# Editing a nanobody against THO6

The target is THO complex subunit 6 (THO6) from Arabidopsis thaliana.

Target sequence: MYGDATNWNEDEYRESILKEREIETRTVFRTAWAPPARISNPDAFVVASSDGTLAFHSLNSLVSQSASFGYSKGQDVMVAEPERVVRAHEGPAYDVKFYGEDEDALLLSCGDDGRVRGWKWREFAESDVSLHLKENHLKPLLELINPQHKGPWGALSPMPEINAMSVDPQSGSVFTAAGDSCAYCWDVESGKIKMTFKGHSDYLHTVVSRSSASQILTGSEDGTARIWDCKTGKCVKVIGSQDKKSRLRVSSMALDGSESWLVCGQGKNLALWNLPASECVQTIPIPAHVQDVMFDEKQILTVGAEPLLRRFDLNGALLSQIHCAPCSVFSISLHPAGVVAVGGYGGIVDVISQFGSHLCTFRSSSL

Starting nanobody, numbered sequentially: DVQLVESGGGLVQAGGSLRLSCAASGFTFSRYTMYWGRQAPGKGREWVSGISYSGSRTYYASSVKGRFTISRDNAKNTLYLQMNNLKPEDTALYYCARWKSGDYEFDYWGQGTQVTVSS

Predicted complex (target, then binder):
């Protein structure tokens, strides 16, 4: 007469295992703190994942969930439901940036499908009235599409992926680093390319704008970084070696606030450049491949193919080393209040206070 | 030394199926978009299908769409083409080719594998 509890448990158990495997095979490629980033209590951030989704999370909600979550022996990582999720790309979403500084900012994403898509952040974050339609209702306000190129045998190129974006706050231009070995400057309002930066011999990993000099910097699989004049589109400097035997991809770059210091992650090294002097002043060896870098004032934050967030001064001295939950980390996001989000393998995001303590660790739920 | 070695061709009746393989060596296979192309007797080469480096995006010529499926196994450095519902006009020497993104060219291709479809 009474139902068999093992039958209902088996079906639910099977579904939970399949969902868990899907979540565990994801990678977080980028996190970004949402505007207004100058609020003293960082709260909202966005996660871009290998499944092509963007997920909005509230730090306050995550911390509350984490405090009530019971960890058992065996390393369970909390799976968190996002406040909002959209499918932004076919294939991985590689980068997110905000265009603007307030609640009217655009949330920009780029991915493997060769597109930049943009949403009004207010609508993405505050669409409570349409909760039952949230995935299918919110259409992008903006779409930028990489050019395809004619190839041999009647083929068109694949749509070149977009691996990274940079927004120049002074000009309002958006720059993309593409899989066709080019960087592009986009006019956001028209959706058209204003400038093409061609010269690398392999795909680009990273692009950084240098507003003070009307320049951008690109890092490539070809082992070089390049500095480009945004007015002419011409390369003004090549950093590194194109020799096949010694080339190491330039995976990430960052400028300090003065735009005089450049850090490049290249293979298992950080190379620190003083740009006015055109001089590499320091090379810092890293035990694992470098996957992201950034400046915090005059200090360098780095992550890579290891579960560590490292901090260095300009002299190359290690200032701190914090264990991160992802076994390989692809993204550092620093809030002005000093809170850091890192993301990587397993769909894991780790949020670290300005004092180095872990505020929460979670896997972002997917669609 | 970049090498691409096609295999799996043969003689098959119309409506039949074949699966082609391309073994890649001498480069980091998982970083390259790959294509299948073919050359019928007395004709120029034409593209057949392409697949992005991650495998997430696939491309097909209109003449084979719905009948052919391209795939890759990056752990085994192998590219595949499943060909179903073969027609006599599919008779050709089939090549796998590596796409060079910076030059918009195929920079390497193999010797090819012959596919012959009898009516």
């Amino acid at each position: 007469m009474y139902g068999d509890a093992t039958n209902w448990n088996e079906d639910e158990y099977r579904e939970s295992i399949l969902k868990e495997r899907e979540i565990e095979t994801r990678t977080v490629f980028r996190t970004a703190w949402a505007p207004p980033a100058r609020i003293s209590n960082p709260d909202a951030f966005v996660v871009a994942s290998s499944d092509g989704t963007l997920a909005f999370h509230s730090l306050n909600s995550l911390v509350s969930q984490s405090a009530s979550f019971g960890y058992s022996k065996g390393q369970d990582v909390m799976v968190a439901e996002p406040e909002r999720v959209v499918r932004a790309h076919e294939g991985p979403a590689y980068d997110v940036k905000f265009y603007g500084e307030d609640e009217d900012a655009l949330l920009l994403s780029c991915g493997d499908d060769g597109r930049v898509r943009g949403w009004k952040w207010r609508e993405f974050a505050e669409s409570d009235v349409s909760l039952h339609l949230k995935e299918n209702h919110l259409k992008p306000l903006l779409e930028l599409i990489n050019p395809q190129h004619k190839g041999p045998w009647g083929a068109l190129s694949p749509m070149p992926e977009i691996n990274a974006m940079s927004v120049d706050p002074q000009s309002g231009s958006v720059f993309t680093a593409a899989g066709d070995s080019c960087a592009y400057c986009w006019d956001v309002e028209s959706g058209k390319i204003k400038m093409t930066f061609k010269g690398h011999s392999d795909y680009l990993h990273t692009v950084v704008s240098r507003s003070s000099a009307s320049q951008i910097l690109t890092g490539s699989e070809d082992g070089t970084a390049r500095i480009w004049d945004c007015k002419t589109g011409k390369c003004v400097k090549v950093i590194g070696s194109q020799d096949k035997k010694s080339r190491l991809r330039v995976s990430s770059m960052a400028l300090d606030g003065s735009e005089s210091w450049l850090v490049c992650g290249q293979g298992k090294n950080l190379a620190l450049w003083n740009l006015p002097a055109s001089e590499c002043v320091q090379t810092i060896p890293i035990p694992a491949h470098v996957q992201d870098v950034m400046f915090d004032e005059k200090q360098i934050l780095t992550v890579g193919a290891e579960p560590l967030l490292r901090r260095f001064d300009l002299n190359g001295a290690l200032l701190s080393q914090i264990h991160c939950a992802p076994c390989s980390v692809f993204s550092i996001s620093l809030h002005p209040a000093g809170v850091v989000a890192v993301g990587g393998y397993g769909g894991i995001v780790d949020v670290i206070s300005q004092f180095g303590s872990h505020l929460c660790t979670f896997r972002s739920s997917s669609l | 030394d970049v090498q691409l070695v096609e295999s799996g061709g043969g003689l098959v009746q119309a409506g039949g199926s074949l699966r082609l393989s391309c073994a890649a060596s001498g480069f980091t296979f998982s970083r390259y978009t790959m294509y299948w192309g073919r050359q019928a007797p007395g004709k120029g080469r034409e593209w057949v299908s392409g697949i992005s480096y991650s495998g997430s995006r696939t491309y097909y010529a209109s003449s084979v769409k719905g009948r052919f499926t391209i795939s890759r196994d990056n752990a085994k450095n192998t590219l595949y083409l499943q060909m179903n519902n073969l027609k006599p006009e599919d008779t050709a020497l089939y090549y796998c080719a590596r796409w060079k993104s910076g030059d918009y060219e195929f920079d390497y291709w193999g010797q090819g594998t012959q596919v012959t479809v009898s009516s």

All structures and binding effects here are computed predictions, not laboratory measurements.

## The aromatic side chains of CDR3

The first mutant changes Y to L at position 104 and F to Y at 106. Binder Y104 hydrogen-bonds to target H149, and F106 rests against target P152 and W153. Tighter or looser binding?

Prediction: looser. No reliable bound structure emerges, so the cause is unclear. The starting design remains the reference, the best so far.

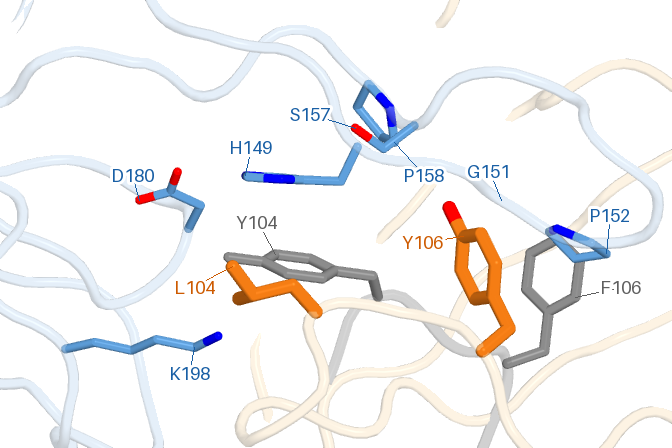
Y to L at 104 and F to Y at 106 near target H149 and P152, with old side chains gray, new ones orange and target residues blue. Throughout, dashed lines are the polar contacts of just the one model drawn; a bond that most other predictions lack is treated as absent in the text.

## Around target P158 and D180

Should T to A at position 33 with G to S at 50 bind worse than the reference? Binder T33 touches target P158, while G50 has no stable contact.

Prediction: no, it should bind better, and both edits stay. Both new residues touch target P158, and S50 hydrogen-bonds to the target's L156 backbone. Either edit might improve the fit against this loop.

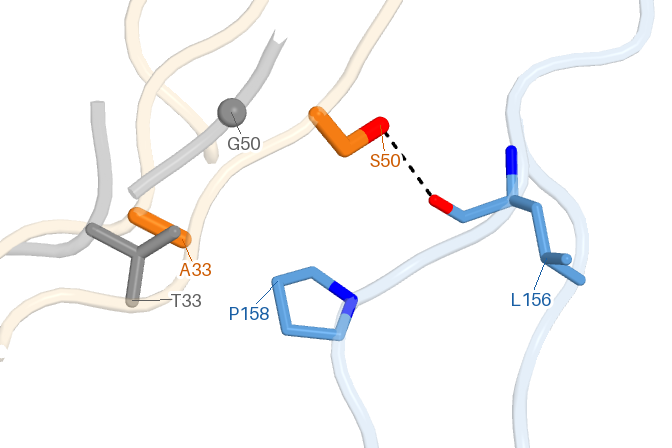
T to A at 33 and G to S at 50, beside target L156 and P158.

Next come S back to G at position 50, removing that serine, and S to T at 101, which grazes the target around D180. Does this disrupt association?

Prediction: no, association is promoted, and both edits carry forward. G50 gives up the serine's contacts, but T101 settles against target D180, perhaps helped by its extra methyl group.

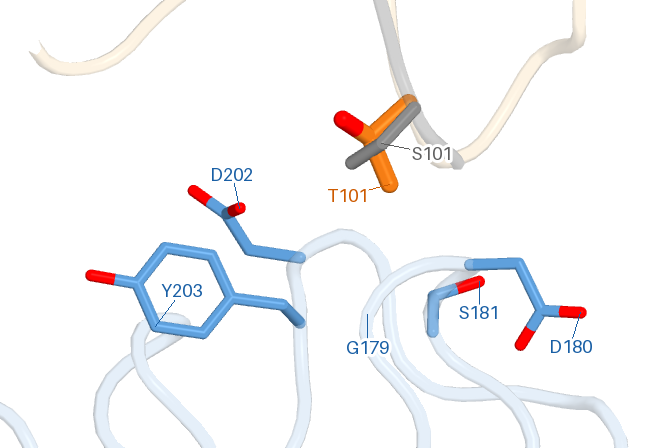
S to T at 101, near target D180 and D202.

What happens to affinity with S to K at position 52 and T to K at 101? Binder S52 has no regular partner, and T101 touches target D180.

Prediction: affinity falls, so the reference stands. K52 forms salt bridges with target D112 and E161, and K101 with target D202. Binder Y53 loses hydrogen bonds to target Y94 and D112 but gains one to E161, leaving no clear explanation.

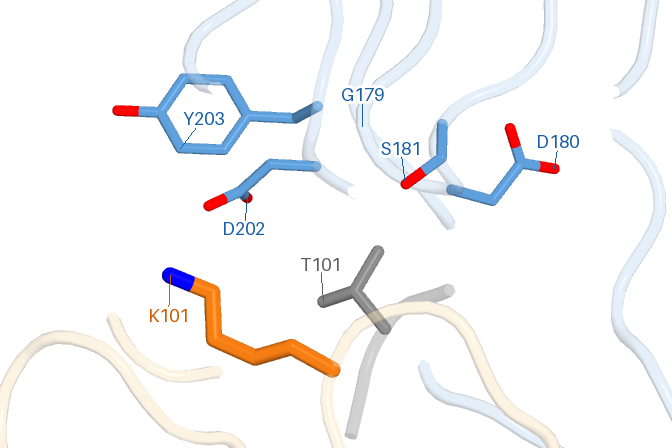
T to K at 101, near target D180 and D202.

Tighter or looser after S to K at position 54, S to D at 62 and T to Y at 101? Binder S54 brushes target D112, S62 has no lasting contact, and T101 meets target D180.

Prediction: looser, and the edits are dropped. Y101 lies against target P158 and D180, while K54 and D62 find no partner. Binder A33 loses target P158, so the bulky ring may unsettle neighboring contacts.

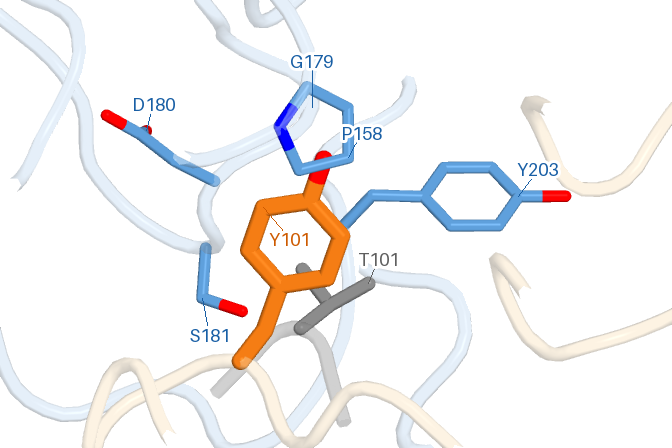
T to Y at 101, beside target P158 and D180.

Should S to D at position 62, T to K at 101 and G to D at 102 weaken binding? Binder S62 is unengaged, T101 touches target D180, and G102 skims target S181, K198 and S201.

Prediction: no, binding is about the same, and the reference stays. K101 pairs with target D202 and D102 meets target S201. Binder R31 loses its salt bridge to target E221, possibly offsetting those gains.

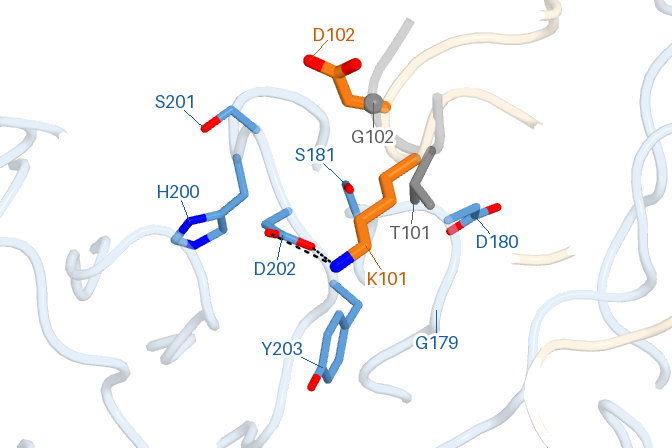
T to K at 101 and G to D at 102, near target S201 and D202.

## Between target P158 and the acidic D112 and E161

Does A to H at position 33 with S to K at 52 disrupt association? Binder A33 contacts target P158, and S52 has no stable partner.

Prediction: no, association is promoted, making this the reference. Both residues touch target P158, and K52 bridges target D112 and E161 and hydrogen-bonds to the M159 backbone. Charge pairing may help, but K52 also appears in an earlier losing mutant, so its companion edit probably matters.

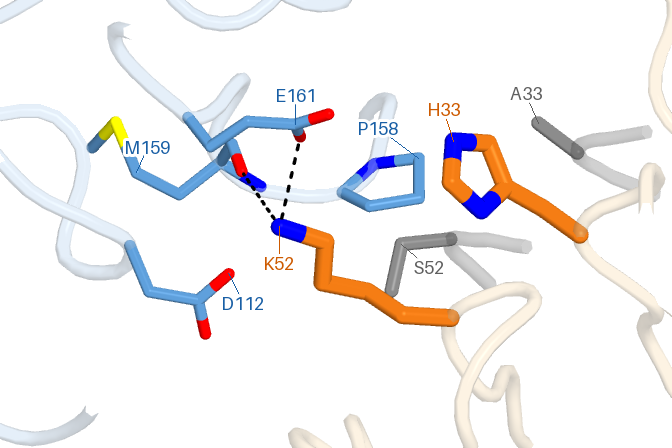
A to H at 33 and S to K at 52, with target D112, P158 and E161.

Now Y becomes I at position 35, Y becomes L at 59, G becomes N at 102 and E becomes V at 105. Both tyrosines touch target P158 and hydrogen-bond to nearby backbone, G102 grazes target S201, and E105 meets target P152. What happens to affinity?

Prediction: it holds steady, and nothing is kept. I35 loses contact and V105 nearly does, while L59 touches target S157 and P158, and N102 target S201. New packing by binder Y53 and W99 may compensate.

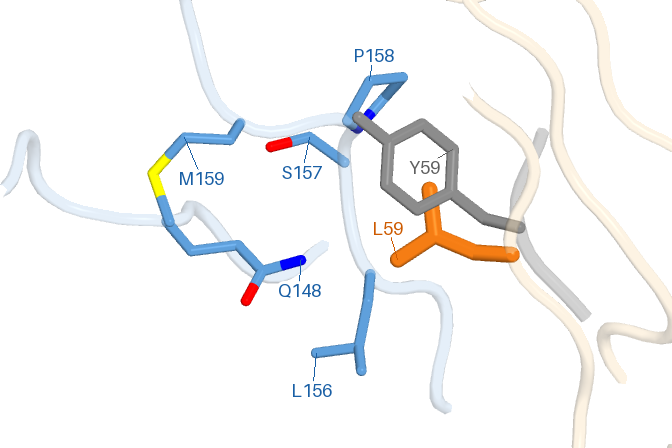
Y to L at 59, beside target S157 and P158.

## CDR3 and its neighboring loops

Tighter or looser after S to D at position 62, K to S at 100, T to K at 101 and G to D at 102? Of the old residues, only T101 has a firm contact, with target D180.

Prediction: slightly tighter, and all four stay. K101 forms a salt bridge with target D202, D102 touches target S201, and D62 and S100 have no stable contacts. Three of these edits were neutral together earlier, so S100 or the updated reference may make the difference.

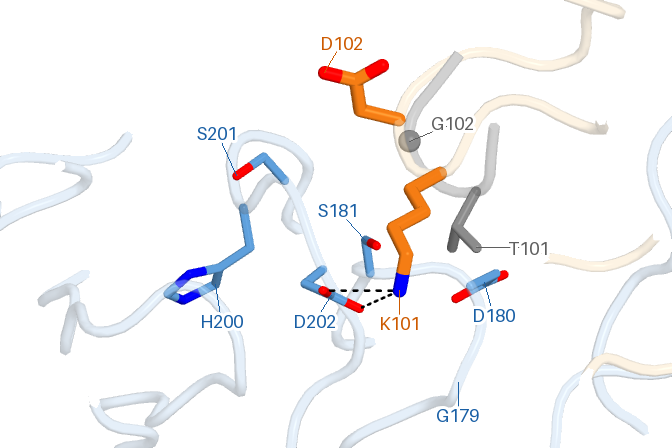
T to K at 101 and G to D at 102, near target S181, S201 and D202.

Should D to Y at position 103, where the aspartate has no steady partner, bind worse?

Prediction: yes, worse than the reference, so D103 stays. The tyrosine reaches target H149, P158, D180 and their neighbors, but binder W47 loses its packing against target W153 and a hydrogen bond to G154. Accommodating the ring probably shifts the binder.

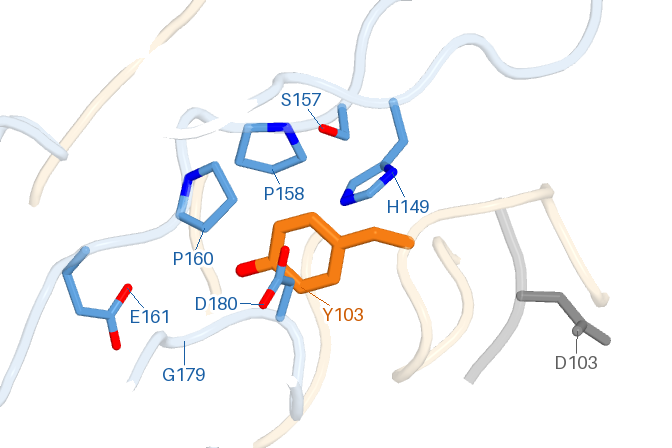
D to Y at 103 near target H149, P158 and D180, with the old binder overlaid on the new pose.

## The charged contacts across the CDRs

Binder K52 pairs with target D112 and E161. Does K to N at position 52 disrupt association?

Prediction: no, association is essentially unaffected, and K52 stays. N52 only grazes the target, but binder Y53 regains hydrogen bonds to target Y94 and D112. These may substitute for the salt bridges.

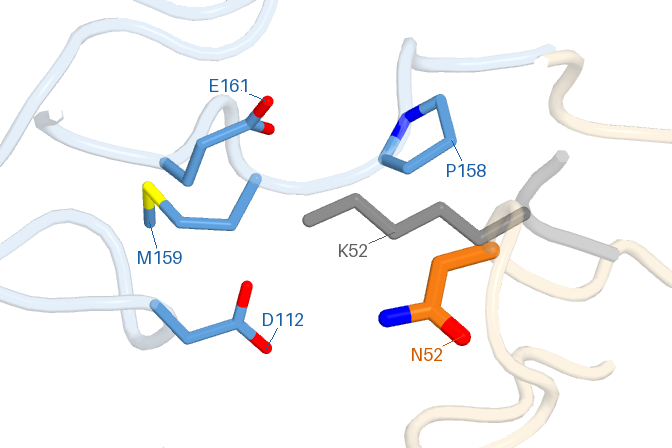
K to N at 52, near target D112 and E161.

What happens to affinity with R to Y at position 31 and D to G at 102? Binder R31 forms a salt bridge with target E221, and D102 touches target S201.

Prediction: affinity falls slightly, and neither edit is kept. Both replacements make only glancing contact, so either the lost charge pair or the lost packing could be responsible.

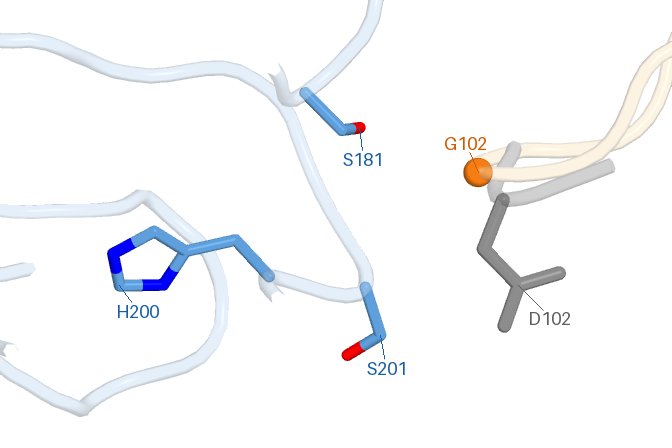
D to G at 102, near target S181 and S201.

Tighter or looser after K to H at position 101, D to G at 102 and F to Y at 106? The old residues contact target D202, S201 and the P152–W153 pair, respectively.

Prediction: far looser, so the reference stands. H101 trades the salt bridge for a hydrogen bond, G102 hardly makes contact, and Y106 keeps the same partners. Y106 has now appeared in two losing mutants, suggesting its hydroxyl suits this nonpolar patch poorly, though neither isolates it.

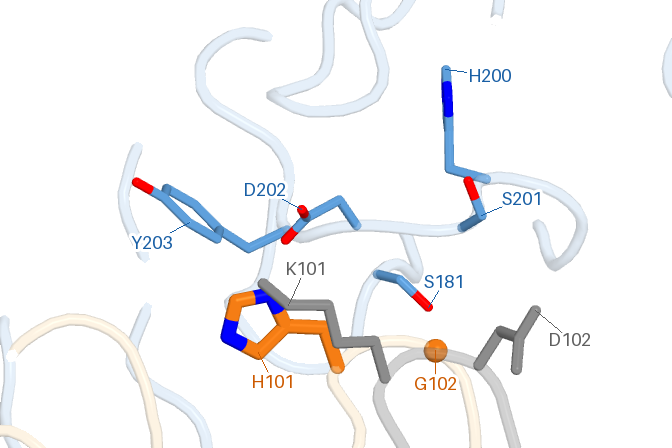
K to H at 101 and D to G at 102, near target S201, D202 and Y203.

Should G to E at position 26, D to G at 102 and E to T at 105 bind worse? Binder G26 is unengaged, D102 touches target S201, and E105 brushes target P152.

Prediction: no, about the same, and the reference is unchanged. E26 finds no partner, G102 makes a backbone hydrogen bond to target K198, and T105 rests against target P152. The new contacts may replace what D102 provided.

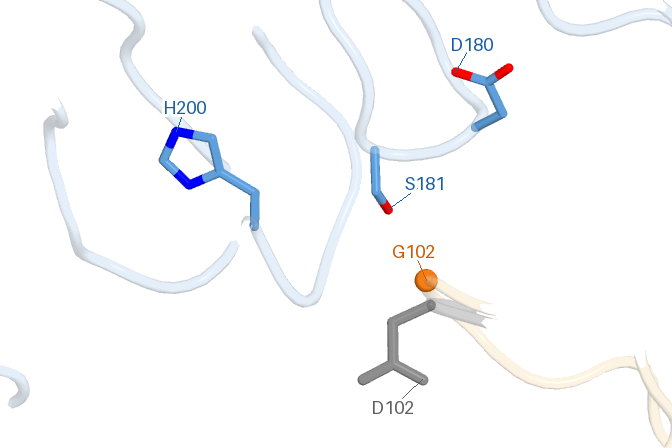
D to G at 102 near target D180, S181 and H200, with the old binder overlaid on the new pose.

## The whole interface

The best design is the ninth mutant, predicted to bind far better than the start, with moderate confidence in its interface. It carries H33, K52, D62, S100, K101 and D102.

Final sequence: DVQLVESGGGLVQAGGSLRLSCAASGFTFSRYHMYWGRQAPGKGREWVSGIKYSGSRTYYADSVKGRFTISRDNAKNTLYLQMNNLKPEDTALYYCARWSKDDYEFDYWGQGTQVTVSS

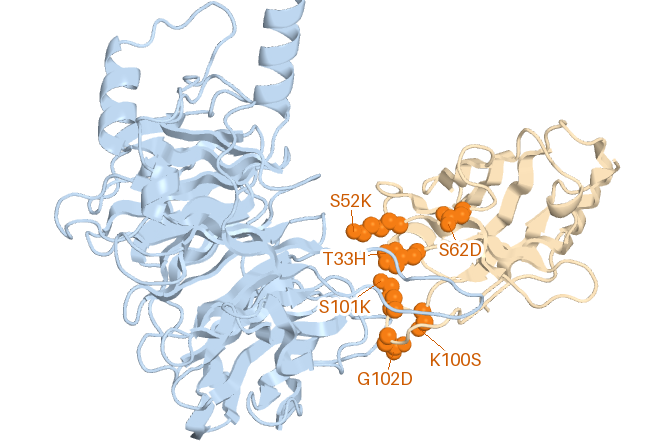
The final complex, with the target pale blue, the binder pale orange and side chains that differ from the start as orange spheres.

The predictions favor a largely aromatic surface around target W153, including binder W47, Y95, F106 and W109, with H33, Y35 and Y59 against target P158. Those last two tyrosines appear replaceable, at least in combination with other edits.

Around this core, the favored design places positive side chains opposite acids: binder R31 at target E221, K52 and R57 around target D112, and K101 at target D202. Charge alone guarantees no predicted gain, and asparagine serves about as well at 52. Position 102 appears tolerant of glycine or small polar residues.

The predictions argue against tyrosine at binder position 103 and, less certainly because other edits came along, at 101 and 106. They favor additions that preserve the existing fit along the target's W153–P158 loop.